# Designing a minibinder for a Eubacteriales recombinase

The target is a resolvase/invertase-type recombinase catalytic domain-containing protein from Eubacteriales.

Target sequence: MNKYNGTYMYEGLLFIKSMMSFNNVMKQAVEDQAYAFKVGIECNDVAVDDGVSTSVDREQMRNLIEKLETGKYAVLVVEDIYDITRNPEDLMAMMDRINNLVVTIFDLGTMSARYNNHAVEC

Starting binder sequence: LYVVRFLANAFPQKSPEETRAAFRAFLRRHRERFPGNPSIQLRVRFYEENIDYVIDKLREIFGDDLDDQ

Modelled complex:
């Protein structure tokens, strides 16, 4: 079987927002990691947010940003872009902050990279 | 812990029995290398307890079987 024609994998950080048990979150993470791998993103680290807080300033989001600031990851993988925050203005601000760290946001729900200034789905 | 890469590389090169054995050995090596790291032990334990689930799910996701509509 021929391997998919990608010579190098991007290092990704998988963000999962879920209230599920550890075992079920890990099962979801395995699937998410595999789908990201198919598009050239290797997510060897997972950041989990238990969904208790919806604030963009929540501890789990601060921890996520701290990990991204290390420079270890080129891509942040999310199951749904709105897992970051549901407030559109806060989301746009956080997306800019993440992009300024030279990190691309990949949305598994759409299987596409997400950027600010795309008000209409491309 | 590079489970997805490990299995993706194993699937085209090994039989199902060889894959399971190789994955179990891979997990055992990591468990033994980091005995005092609770986070690593917890993650390895998940994979050991769900070894067939993980293999089957990843084989399904990475499969090139086009018959499933």
């Amino acid at each position: 079987m021929n391997k998919y024609n990608g010579t190098y994998m991007y290092e990704g950080l998988l963000f999962i927002k879920s209230m599920m048990s550890f075992n079920n979150v890990m099962k979801q993470a395995v699937e998410d990691q595999a789908y990201a791998f198919k598009v050239g993103i290797e997510c060897n680290d997972v950041a989990v947010d238990d969904g208790v807080s919806t604030s963009v300033d929540r501890e789990q989001m601060r921890n996520l940003i701290e990990k991204l600031e290390t420079g270890k990851y080129a891509v942040l993988v999310v199951e749904d872009i709105y897992d970051i925050t549901r407030n559109p203005e806060d989301l746009m601000a956080m997306m800019d902050r993440i992009n300024n760290l030279v990190v691309t946001i990949f949305d598994l729900g759409t299987m596409s990279a997400r950027y600010n200034n795309h008000a209409v789905e491309c | 812990l590079y489970v997805v890469r490990f299995l993706a590389n194993a699937f085209p090169q090994k039989s199902p029995e060889e894959t399971r054995a190789a994955f179990r050995a891979f997990l055992r090596r990591h468990r033994e290398r980091f005995p005092g790291n609770p986070s690593i032990q917890l993650r390895v334990r998940f994979y050991e307890e769900n070894i067939d689930y993980v293999i089957d799910k990843l084989r399904e996701i990475f499969g090139d079987d086009l018959d499933d509509q």

All structures and binding effects here are computed estimates, which only experiments could confirm.

1. Q: Binder H30, in helix 2, makes no lasting target contact. Does the H30→E variant retain less predicted affinity than the reference, meaning the best design so far? A: No, it retains about the same. Glutamate also stays clear of the target, which probably explains the tolerance.

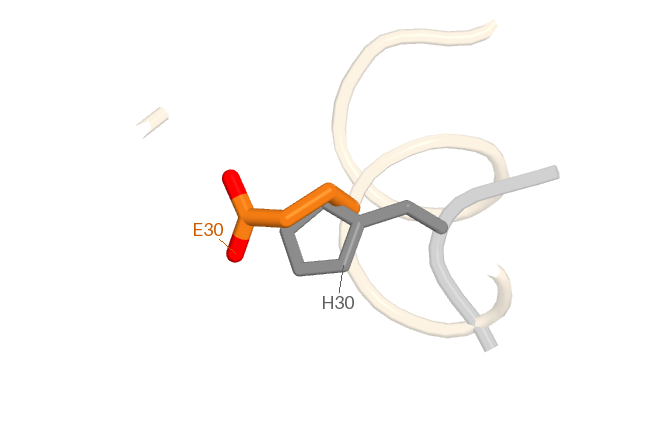
H30→E, with the old side chain gray and the new one orange; target residues, blue in close-ups, are too distant to appear. Only one of the repeated predictions is pictured each time, with dashes for its possible hydrogen bonds; only those that persist from model to model count as bonds in the text.

2. Q: Binder L1 grazes target N44, R5 forms a salt bridge with target E42, and L58 rests against target V30. Could L1→K + R5→E + L58→A cost the binder some grip? A: Yes, the predicted grip loosens greatly. E5 meets target F37 but brings negative charge near E42, while A58 loses contact. Repulsion and lost packing may both contribute.

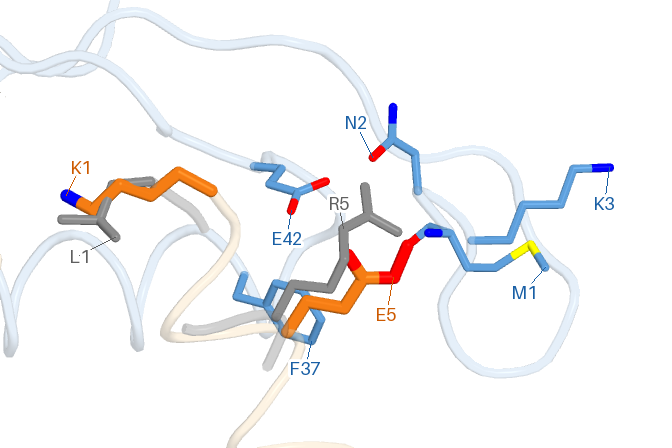
R5→E and L1→K with target M1, N2, K3, F37 and E42.

3. Q: Binder L58, in helix 3, lies against target V30. Is L58→V harmful or helpful? A: Helpful, the prediction suggests, and this becomes the reference. Valine only brushes V30, but binder V54 now packs there. A somewhat smaller hydrophobic side chain may let the helix settle better.

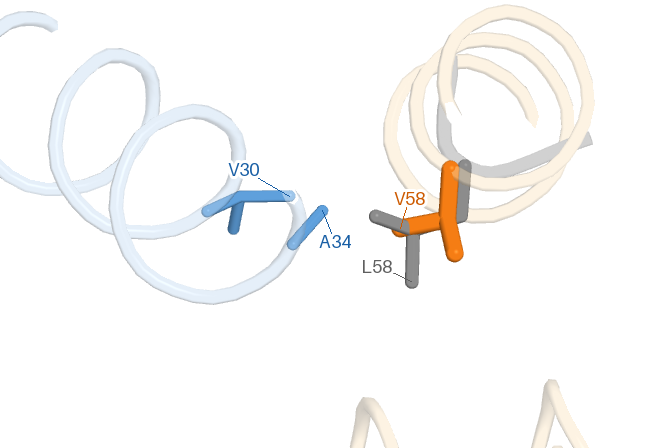
L58→V with target V30 and A34.

4. Q: Binder Y2 leans on target N44, P12 has no stable contact, and Y53 touches target K27 and hydrogen-bonds to E31. Does Y2→S + P12→L + Y53→W leave less predicted affinity? A: No, the variant holds more and becomes the reference. S2 hydrogen-bonds to N44, L12 grazes target Y4, and W53 covers target K27 and V30. Broader nonpolar packing may outweigh the lost E31 bond, though no replacement is tested alone.

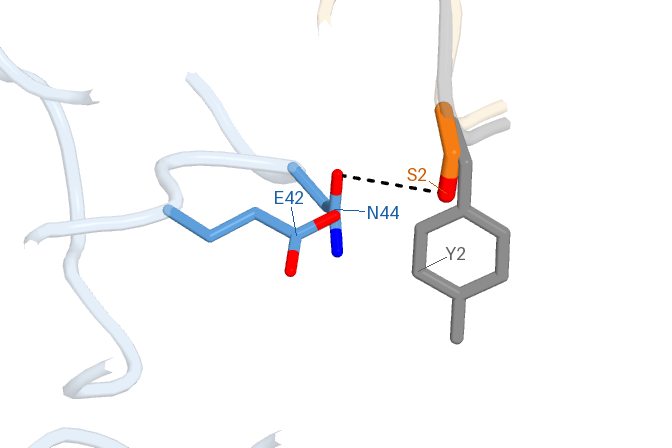
Y2→S with target E42 and N44.

5. Q: Binder D65, in helix 3, just reaches target K38. Could D65→E weaken the grip? A: No, the modelled grip stays much as before, and the reference stands. The longer acid finds no steady partner, but there is probably little contact to lose.

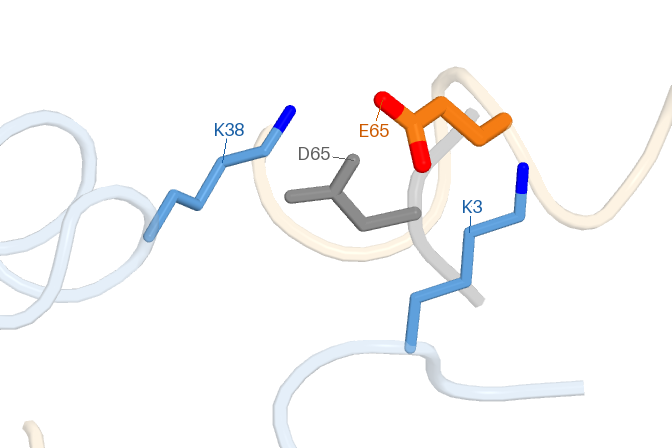
D65→E with target K3 and K38.

6. Q: Binder D64, late in helix 3, has no regular target partner. Is D64→P harmful or helpful? A: Neither, by prediction, so the reference is unchanged. P64 lightly touches target K38. Proline often disrupts helices, but may matter less so near the chain's end.

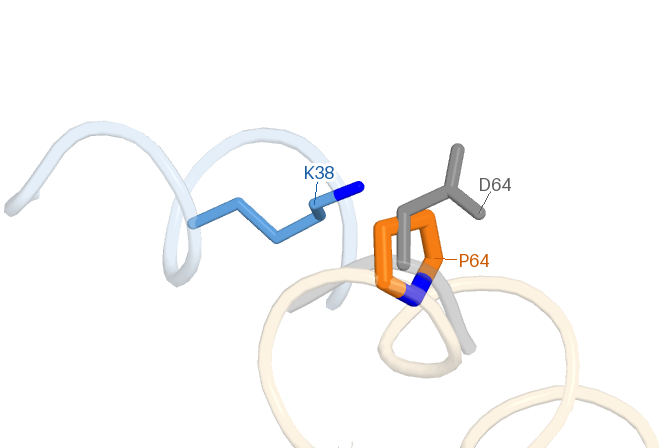
D64→P with target K38.

7. Q: Binder R5 salt-bridges target E42, bonds to the K3 backbone and touches Y4 and F37. Binder F62 covers target A34, F37 and K38, and binder D65 grazes K38. Does R5→K + F62→E + D65→S leave less predicted affinity? A: No, about the same. K5 keeps the salt bridge, S65 has no partner, and S2 loses its bond to target N44. Binder E62 and D64 form backbone hydrogen bonds with K38, and D64 bonds to target Y35, perhaps offsetting the lost packing.

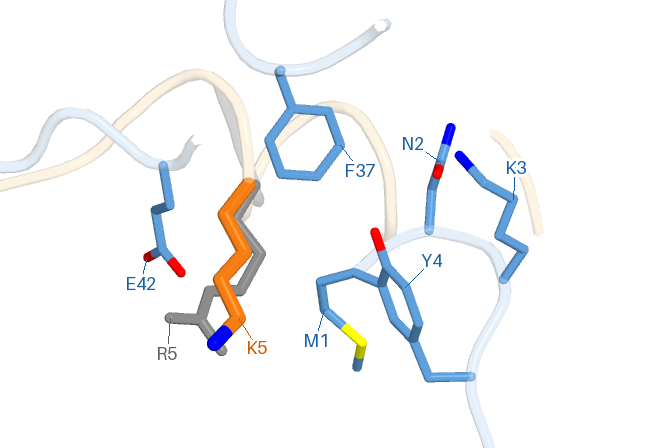
R5→K with target K3, Y4, F37, E42 and neighbours.

8. Q: Binder N9, in helix 1, sits against target Y4. Could N9→D cost some grip? A: No, the predicted grip is essentially unchanged. Aspartate only skims Y4, suggesting that this contact contributes little.

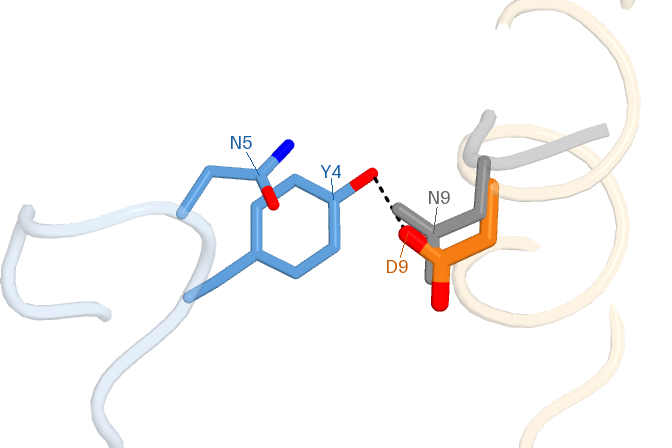
N9→D with target Y4 and N5.

9. Q: Binder R5 engages target K3, Y4, F37 and E42, while binder Y47 lies on target M26 and D65 grazes target K38. Is R5→E + Y47→E + D65→S harmful or helpful? A: Very harmful, according to the prediction. E5 faces the like charge of E42, E47 leaves M26, and S2 loses its bond to target N44; S65 still grazes K38. As in variant 2, repulsion is a plausible cause, though not isolated.

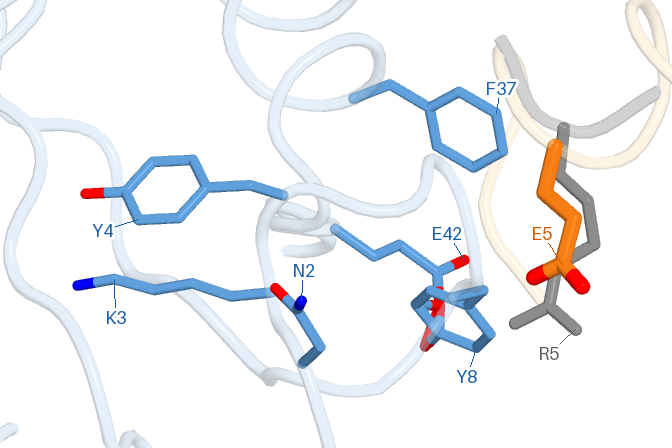
R5→E with target K3, Y4, F37, E42 and neighbours.

10. Q: Binder S2 hydrogen-bonds to target N44, A8 touches target Y4 and F37, and F62 covers target A34, F37 and K38. Does S2→Y + A8→F + F62→L leave less computed affinity? A: No, roughly the same. Y2 lies against target E42 and N44, F8 keeps alanine's partners, and L62 keeps only F37. New contacts may balance the losses: binder N9 bonds to target Y4, F46 reaches target V30, and D65 salt-bridges target K38.

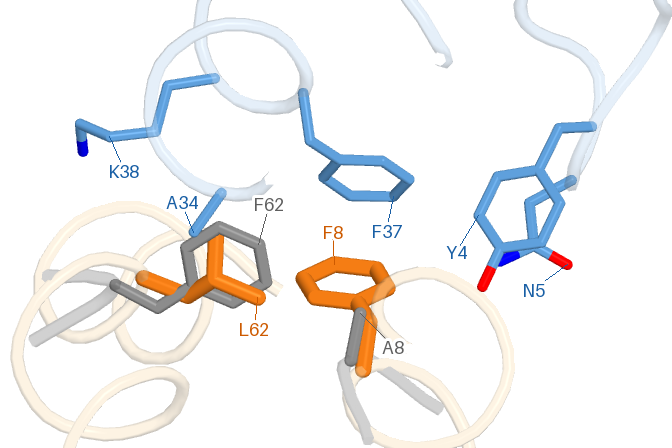
F62→L and A8→F with target Y4, N5, A34, F37 and K38.

11. Q: Binder V4 nestles against target Q33, A34 and F37, N9 touches target Y4, and V58 skims target V30 and A34. Could V4→K + N9→Y + V58→A weaken the grip? A: Yes, the predicted grip loosens sharply. K4 keeps only Q33, Y9 shifts to F37, A58 loses contact, and binder Y47 leaves target M26. Lysine probably suits this largely nonpolar patch poorly, and alanine may be too small.

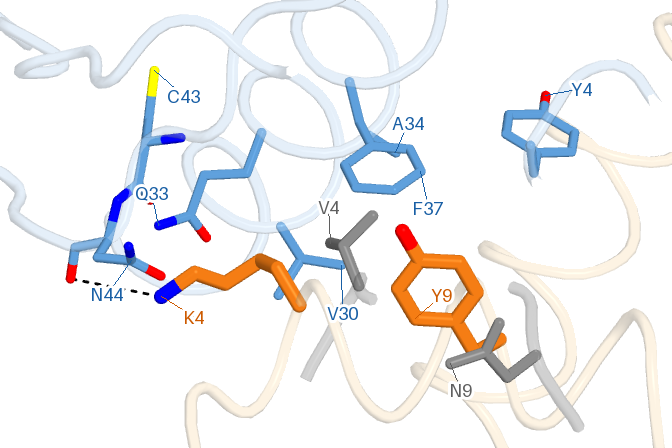
V4→K and N9→Y with target Y4, Q33, A34, F37 and neighbours.

12. Q: Binder V4 touches target Q33, A34 and F37, and K57 touches target E31. Binder I61 lies on target E31, A34 and Y35, with a backbone bond to K38. Is V4→L + K57→Y + I61→M harmful or helpful? A: Harmful, by prediction. L4 and Y57 keep the same partners, while M61 trades packing on E31 for K38. Binder A8 loses target F37 and F62 loses target A34, so bulkier or longer side chains may displace their neighbours.

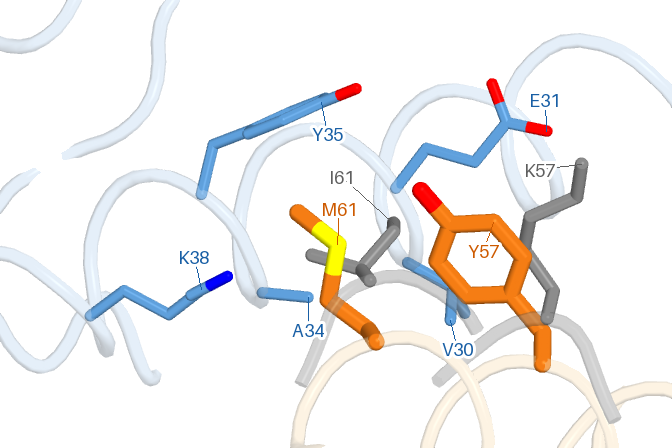
I61→M and K57→Y with target V30, E31, A34, Y35 and K38.

13. Q: Binder F46 covers target N23, M26 and K27; I61 covers target E31, A34 and Y35; F62 covers target A34, F37 and K38. Does F46→M + I61→V + F62→Y leave less predicted affinity? A: Yes, the variant retains less. M46 loses K27, V61 loses E31, and Y62 loses A34. Thinner packing may be responsible, despite new hydrogen bonds from binder S2 and N9.

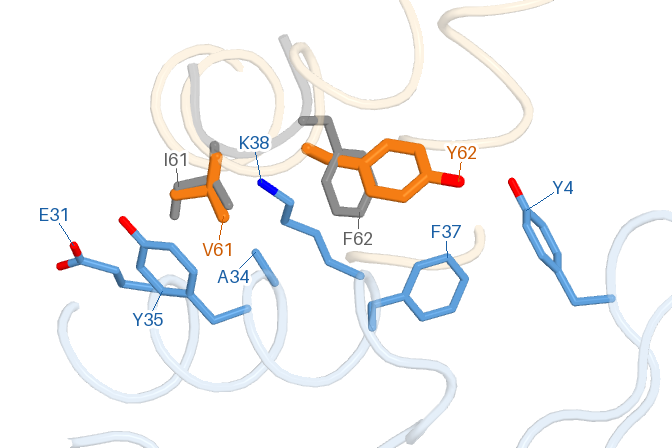
I61→V and F62→Y with target E31, A34, Y35, F37 and K38.

14. Q: Binder N9 touches target Y4, F46 meets target N23, M26 and K27, and F62 meets target A34, F37 and K38. Could N9→D + F46→W + F62→L cost some grip? A: No, the modelled grip stays about level. W46 adds target F22 and V30 and hydrogen-bonds to N23, while D9 disengages and L62 makes only glancing contacts. Gains and losses may cancel.

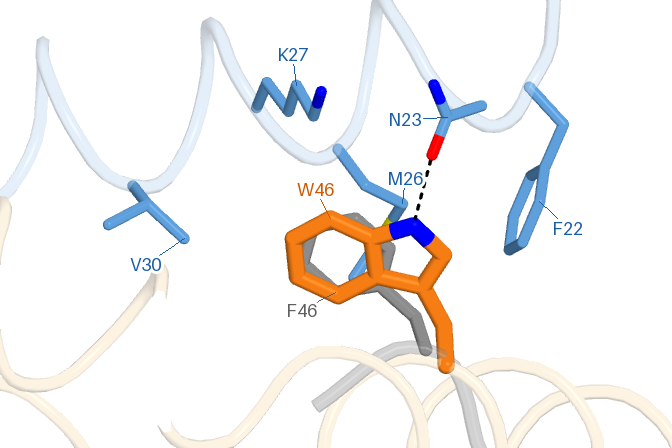
F46→W with target F22, N23, M26, K27 and V30.

15. Q: Binder V4 touches target Q33, A34 and F37, R5 salt-bridges target E42, and Y47 rests on target M26. Is V4→I + R5→Q + Y47→H harmful or helpful? A: Neither, the prediction suggests. I4 keeps valine's partners, H47 skims target M26 and V30, and Q5 lies against F37 and E42 without a salt bridge. Avoiding negative charge at binder position 5 may matter more than keeping positive charge.

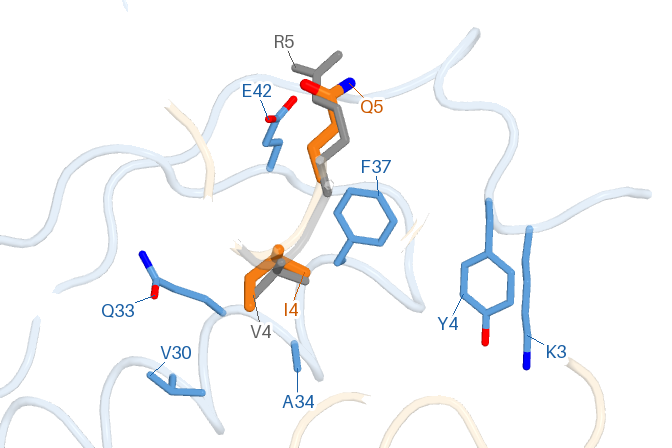
V4→I and R5→Q with target Q33, A34, F37, E42 and neighbours.

16. Q: Binder A8 touches target Y4 and F37, F62 covers target A34, F37 and K38, and binder D64 has no steady partner. Does A8→F + F62→L + D64→P leave less predicted affinity? A: No, the variant holds more and becomes the reference. F8 meets Y4 and F37, and L62 meets F37. Target K38 grazes binder P64, packs against I61 and salt-bridges D65. These replacements bring no gain in variants 6 and 10, so the benefit may depend on combining them or on keeping binder S2.

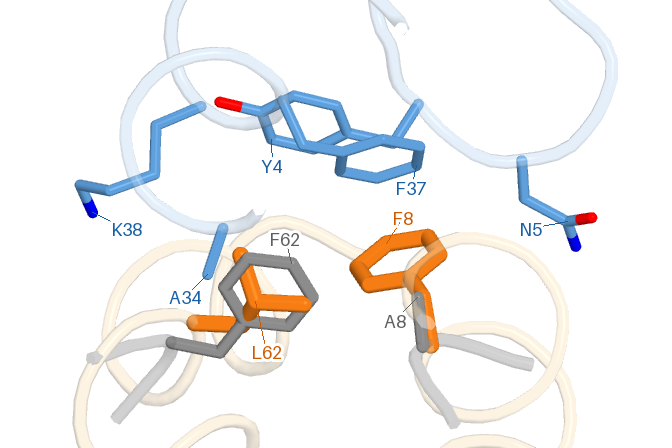
F62→L and A8→F with target Y4, N5, A34, F37 and K38.

17. Q: Binder N50, in helix 3, brushes target K27. Could N50→D weaken the grip? A: No, the predicted grip hardly changes. Aspartate could pair with lysine, but here it also just brushes K27, probably too loosely to matter.

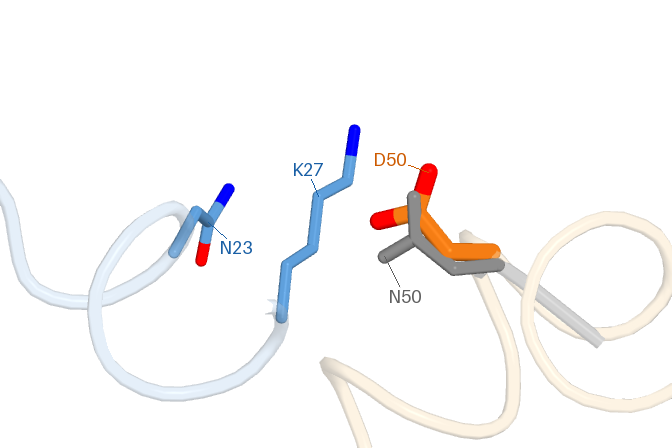
N50→D with target N23 and K27.

18. Q: Binder F46, within helix 3, lies across target N23, M26 and K27. Is F46→P harmful or helpful? A: Harmful, as modelled. P46 touches target F22, N23 and M26 but loses K27. Binder R43 also loses M26, and R5 loses target F37. Proline removes the aromatic surface and may distort the helix.

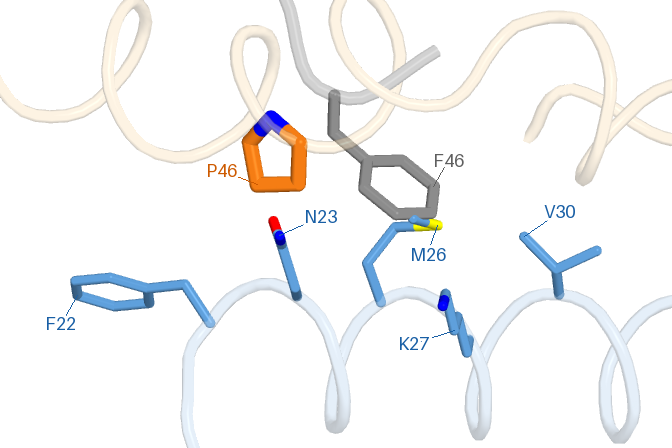
F46→P with target F22, N23, M26, K27 and V30.

19. Q: Binder L42, in helix 3, leans on target F22. Does the L42→E variant retain less predicted affinity than the reference? A: No, about the same. Glutamate still lies against F22, presumably through the nonpolar part of its side chain.

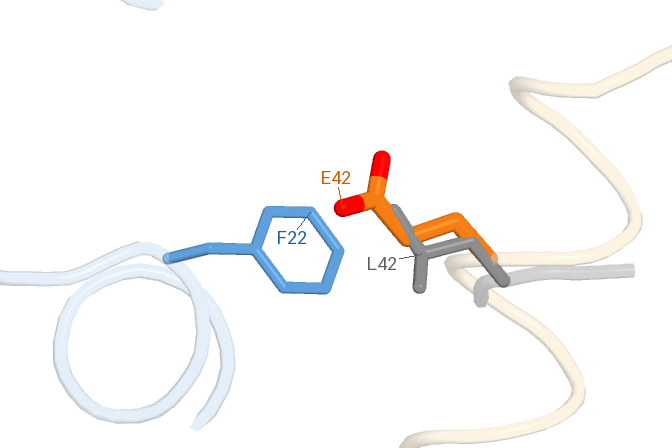
L42→E with target F22.

The best design is variant 16, predicted to bind far better than the start. It carries Y2→S + A8→F + P12→L + Y53→W + L58→V + F62→L + D64→P.

Final binder sequence: LSVVRFLFNAFLQKSPEETRAAFRAFLRRHRERFPGNPSIQLRVRFYEENIDWVIDKVREILGPDLDDQ

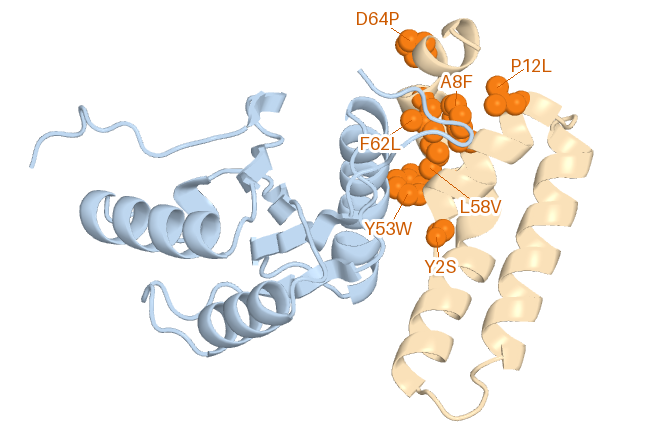
The final complex, with the target pale blue, the binder pale orange and side chains that differ from the start as orange spheres.

The predictions favor a binder that lays hydrophobic side chains along the target's helical surface from F22 to K38. On binder helix 3, that means aromatics at 46 and 53 near target M26, K27 and V30, valine at 58, and isoleucine at 61 against target A34 and Y35. On helix 1, valine or isoleucine at 4 and phenylalanine at 8 meet target F37, as does leucine at the more tolerant position 62. Polar contacts complete the interface: binder S2 with target N44, R5 with target E42, and D65 with target K38. Lysine or glutamine also appears acceptable at 5.

The predictions disfavor proline at binder position 46. On the weaker evidence of combined replacements, they also argue against glutamate at 5 or 47, lysine at 4, alanine at 58, and methionine or valine at 61.